Mutating a minibinder against a DUF4224 domain-containing protein

The target was a DUF4224 domain-containing protein from Acidobacteriota, possibly a single domain of it.

Target sequence: MPSELTEKKWAVLSERGCEARNLTHEDARYLVHKLGGEGRHGLCIVRNEVAERLTGPVVPADAPSVAAR

Starting minibinder: SRRALRAVLQFMRILLRAIDAGLDEIILTAPADDDFLEEFRRYFGPFEEAISRRYDVLVEYEAEGPDSGRIRVTLRRRN

Every structure and binding outcome here came from a computed prediction, and none was measured.

The first candidate, T29E in the binder's first strand, came out ahead in the prediction. Threonine had rested against the target's H25 and I45, with its backbone hydrogen bonded to that of I45. Glutamate kept the backbone bond and added a hydrogen bond to H25, while the binder's E64 gained a salt bridge with the target's R29. A longer side chain able to accept a hydrogen bond seemed to suit the histidine, and this design became the incumbent.

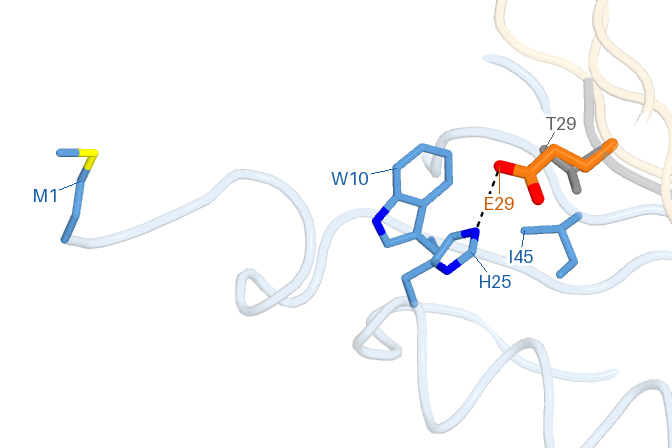
T29E near target M1, W10, H25 and I45, with the old side chain gray, the new one orange and target residues blue. Throughout, dashed lines are the polar contacts of just the one model drawn; the text goes by what most predictions agree on, which may be fewer bonds.

E29I, at the same site, fell far behind in the prediction. The complex could no longer be modelled reliably, so the new contacts were unknown. Isoleucine cannot replace glutamate's hydrogen bond to the target's H25, a plausible part of the cost.

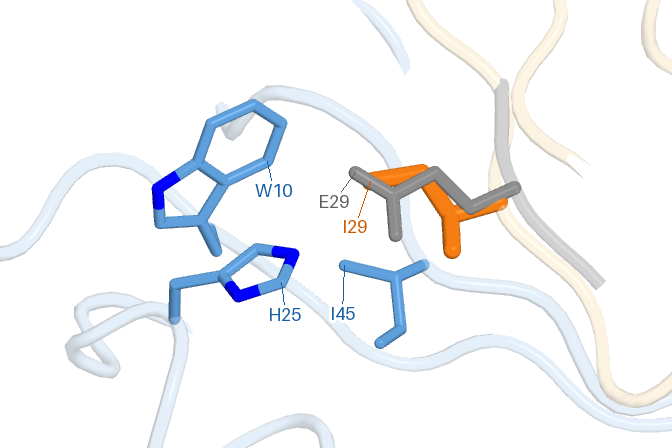
E29I with target W10, H25 and I45.

With R6I, in the binder's first helix, the calculation was essentially unmoved. Arginine had leaned on the target's H41 and hydrogen bonded to it, whereas isoleucine only grazed it. That bond was apparently dispensable, but the incumbent stayed.

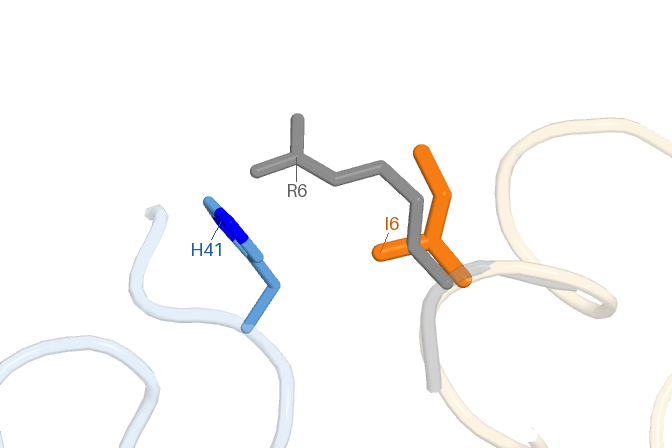
R6I beside target H41.

The combination of L23K, E29Q and E64P was strongly disfavored and yielded no dependable structure. In the incumbent, loop residue L23 lay against the target's V50 and R53, E29 bonded to its H25, and E64 paired with its R29. The mutations put a positive charge near an arginine, removed two negative charges and placed proline in the binder's second strand, where it could disrupt backbone bonding. Any of these might have been responsible.

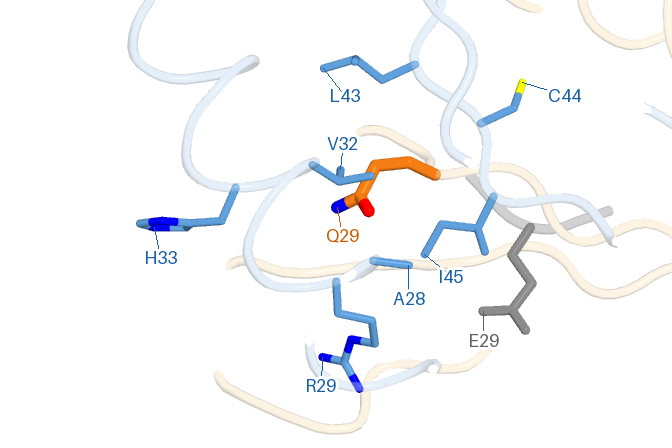
E29Q laid onto the earlier design's pose, with target A28, R29, V32, H33, L43, C44 and I45.

F11L, L23E and I27Y together drew level with the incumbent in the prediction. Binder position 11, in the first helix, lost a faint contact with the target's C44. E23 gave up the target's V50 but formed a salt bridge with R53, and Y27, in the first strand, stayed against W10 while adding a hydrogen bond to H25. Elsewhere, the salt bridge from binder E25 to target R47 was among the losses. Gains and losses may have cancelled, and none of the mutations was kept.

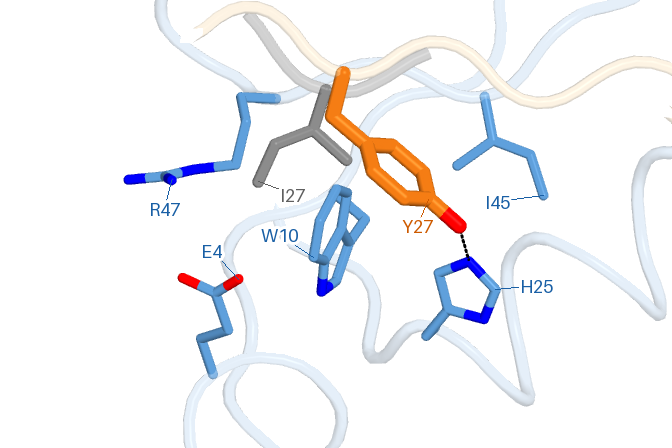
I27Y among target E4, W10, H25, I45 and R47.

P31T, farther along the first strand, made no real difference to the calculation. Proline had touched the target's V32 and L43, and threonine merely brushed V32, suggesting that this nonpolar contact contributed little.

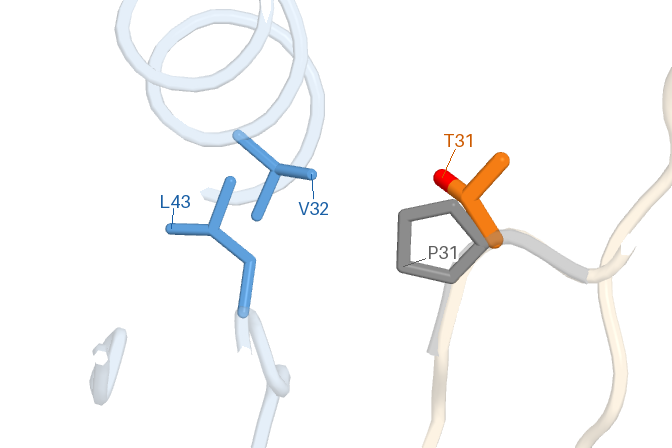
P31T next to target V32 and L43.

The calculation favored R70W, in the binder's third strand. Arginine had sat against the target's R29, bringing like charges together. Tryptophan removed that pairing and spread its ring across the target's R29, V32, H33 and I45. The binder's E29 and E62 also gained salt bridges with the target's R29. Relief of repulsion and broader packing probably both helped, and the candidate became the incumbent.

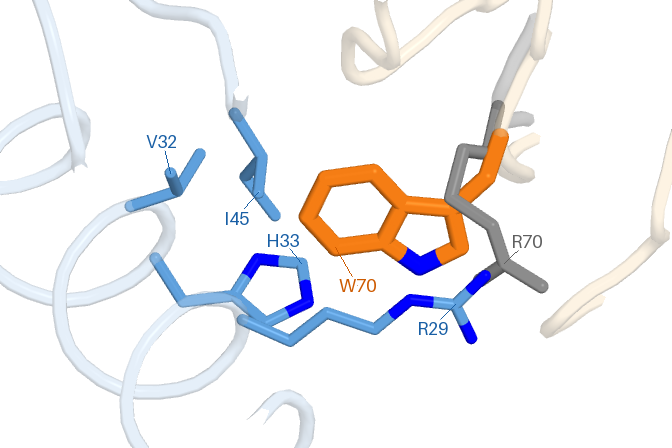
R70W with target R29, V32, H33 and I45.

P31L finished about even in the prediction. Leucine traded proline's contact with the target's V32 for one with H33. As with threonine, the site tolerated a change without rewarding it, so proline remained.

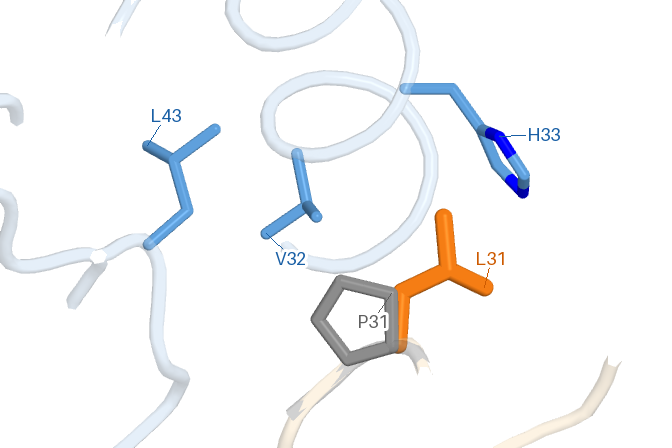
P31L near target V32, H33 and L43.

A candidate carrying I27V, E29K and E64G came out far behind in the prediction. The smaller V27 still met the target's W10 but lost R47, and G64 gave up a hydrogen bond to the target's H33. K29 retained the bonds to H25 and the I45 backbone, yet could not form a salt bridge with the target's R29, and the bridge from binder E62 vanished too. Reversing a charge beside that arginine was a likely cost, though it could not be separated from the other mutations.

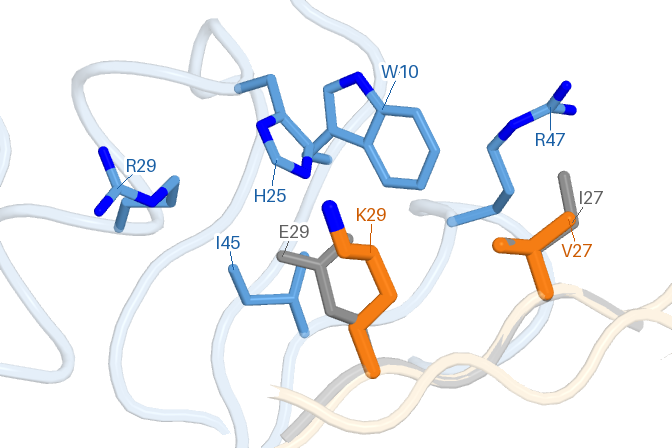
E29K and I27V with target W10, H25, R29, I45 and R47.

A21L, in the first helix, was neither favored nor disfavored. Alanine had made a backbone hydrogen bond to the target's R53, whereas leucine lay against R53 and L54. The binder's L23 meanwhile lost touch with the target's V50, so the extra bulk may only have exchanged one contact for another.

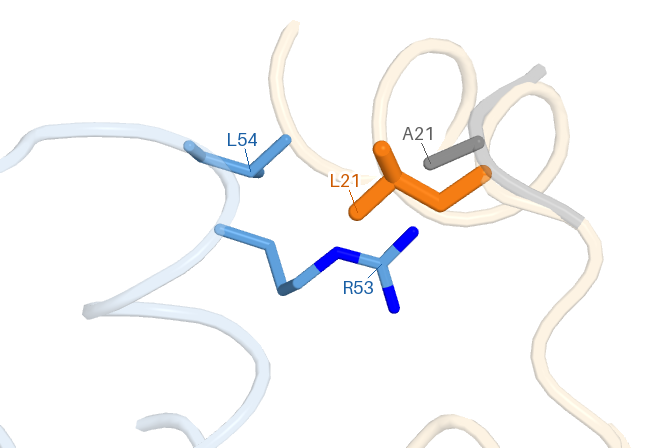
A21L beside target R53 and L54.

The calculation disfavored L28Y, in the first strand. Tyrosine kept leucine's contact with the target's C44 and also reached V46, but the binder's R6 and I14 lost their contacts with the target's H41 and L13. The larger ring may have nudged the binder's first helix away from the target.

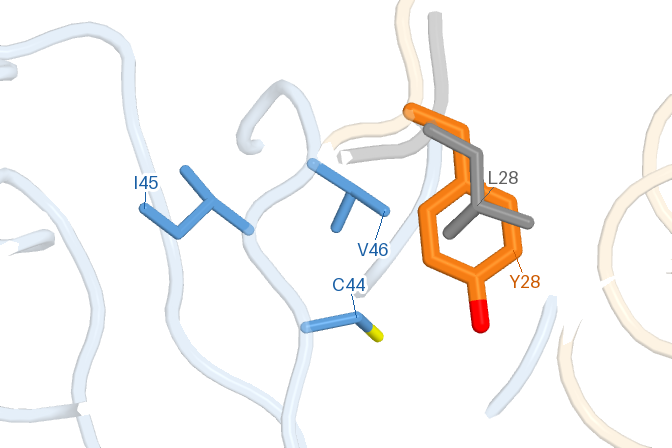
L28Y with target C44, I45 and V46.

D20E left the prediction much as it was. Neither acid at this position in the first helix made lasting contact with the target, so the added length had nothing to engage.

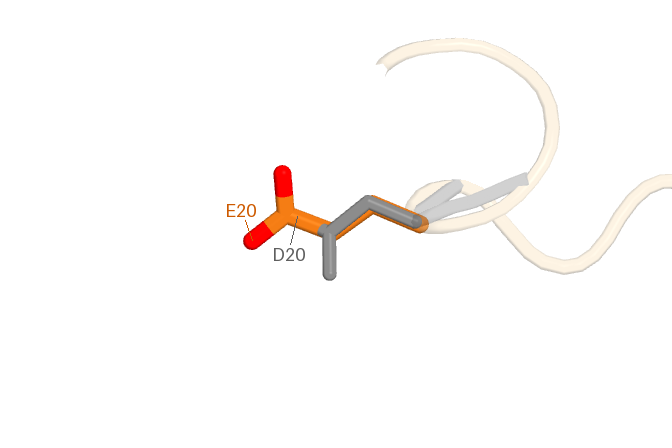
D20E, with no target residue close enough to draw.

E49R, in the binder's second helix, also tied in the calculation. Neither side chain reached the target, which probably explained why reversing this charge mattered little, although some contacts shifted elsewhere.

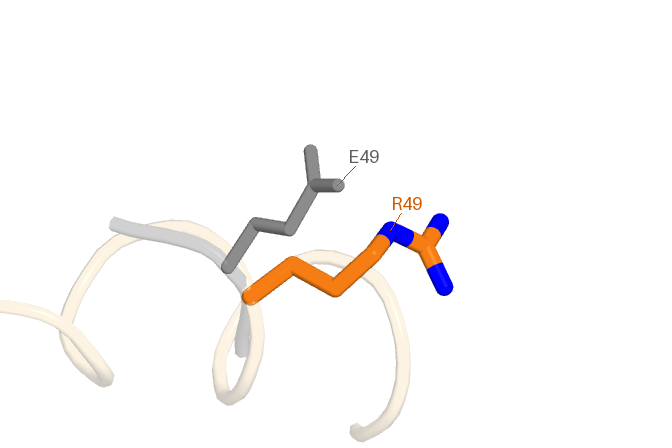
E49R, with no target residue near enough to show.

For V73A, in the third strand, the predicted outcome was again unchanged. Valine and alanine both lay away from the target, and the interface kept its contacts.

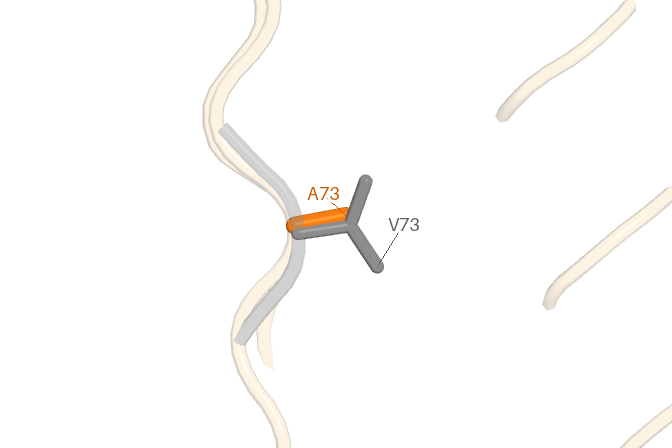
V73A, with no target residue within drawing range.

A18I came out on a par with the incumbent in the prediction. Alanine, in the first helix, had just skimmed the target's L54, and isoleucine settled against both V50 and L54. However, the binder's R6, Q10 and I14, on the same helix, each lost a contact, perhaps offsetting the gain.

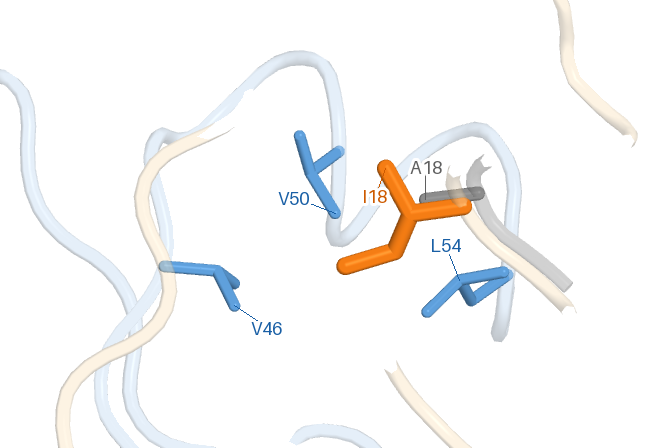
A18I near target V46, V50 and L54.

The trio of L23F, I27W and F36V moved ahead in the prediction. F23 kept leucine's contacts with the target's V50 and R53 and added E49. W27 stayed against the target's W10 and reached M1 and L5, although it left R47, which also lost its salt bridge with binder E25. Position 36, in the second helix, had no lasting target contact before or after. Wider coverage by the two aromatic rings was a reasonable explanation, but no mutation was tested alone. All three passed into the new incumbent.

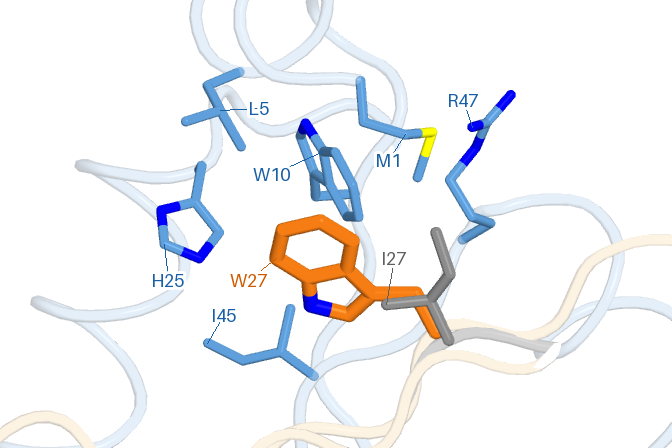
I27W among target M1, L5, W10, H25, I45 and R47.

E64Q, in the second strand, produced no clear change in the calculation. Glutamate's hydrogen bond to the target's H33 gave way to glancing contacts with R29 and H33. Neither that bond nor this charge seemed essential, and the incumbent stood.

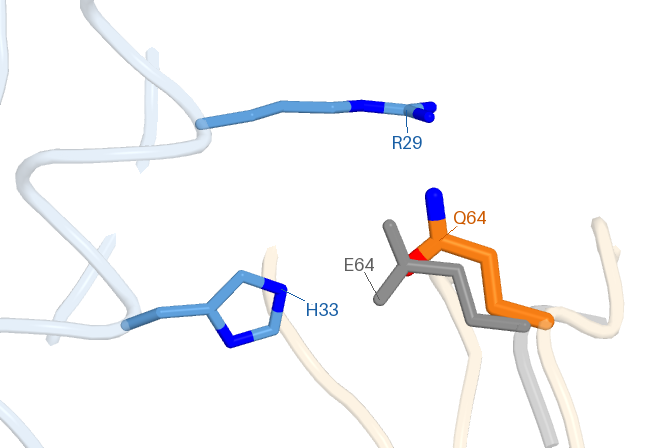
E64Q beside target R29 and H33.

E29L came out behind in the prediction. Leucine preserved the backbone bond and packing with the target's I45, but lost the hydrogen bond to H25 and the salt bridge with R29. The binder's E62 and E64 lost their polar contacts as well. Like the isoleucine result, this suggested that nonpolar bulk could not stand in for the carboxylate.

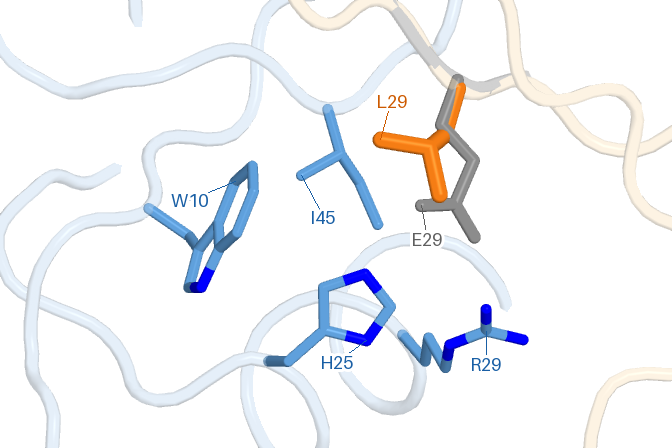
E29L with target W10, H25, R29 and I45.

Together, F23K, W27L and W70Q were heavily disfavored by the calculation. K23 replaced the packing against the target's E49, V50 and R53 with a positive charge close to R53. L27 held only the target's W10, and Q70 only its R29. New salt bridges elsewhere did not compensate. The result fitted a role for the aromatic rings, without showing which mattered most.

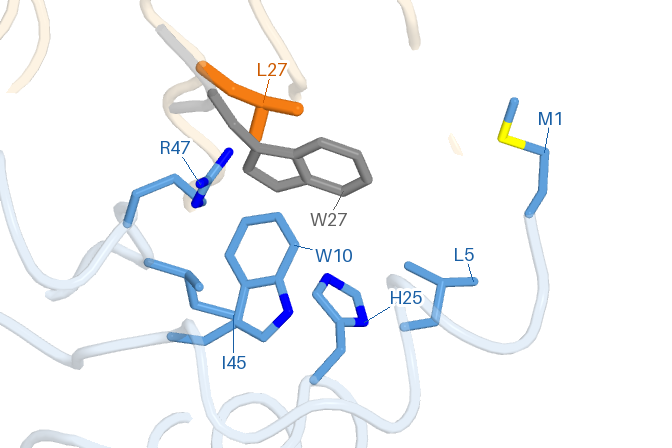
W27L with target M1, L5, W10, H25, I45 and R47.

The best design overall carried L23F, I27W, T29E, F36V and R70W. It came out far ahead of the start in the prediction, with a confidently modelled interface.

Final sequence: SRRALRAVLQFMRILLRAIDAGFDEIWLEAPADDDVLEEFRRYFGPFEEAISRRYDVLVEYEAEGPDSGWIRVTLRRRN

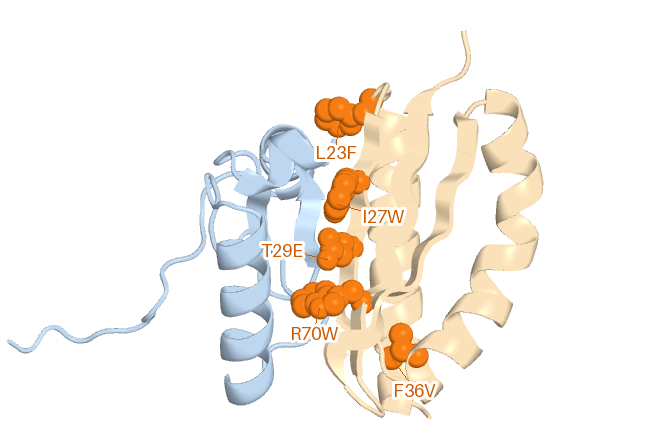
The whole final complex, with the target pale blue, the binder pale orange and side chains that differ from the start as orange spheres.

Against this target, the predictions favored a binder strand paired with the backbone of the target's I45. Glutamate suited binder position 29, where it could bond to the target's H25 and pair with its R29, and binder E62 supplied another salt bridge to that arginine. Tryptophan suited binder position 70, covering the target's R29, V32, H33 and I45. As part of a set, aromatic rings were also favored at binder position 23, over the target's E49, V50 and R53, and at 27, over its M1, L5 and W10. Leucine at binder position 28, against the target's C44, fared better than tyrosine.

The predictions argued against isoleucine or leucine at binder position 29 and, less directly, against positive charges facing the target's R29 or R53. The mutations tried at binder positions 6, 18, 21 and 31, or at sites away from the interface when tested alone, brought no predicted benefit.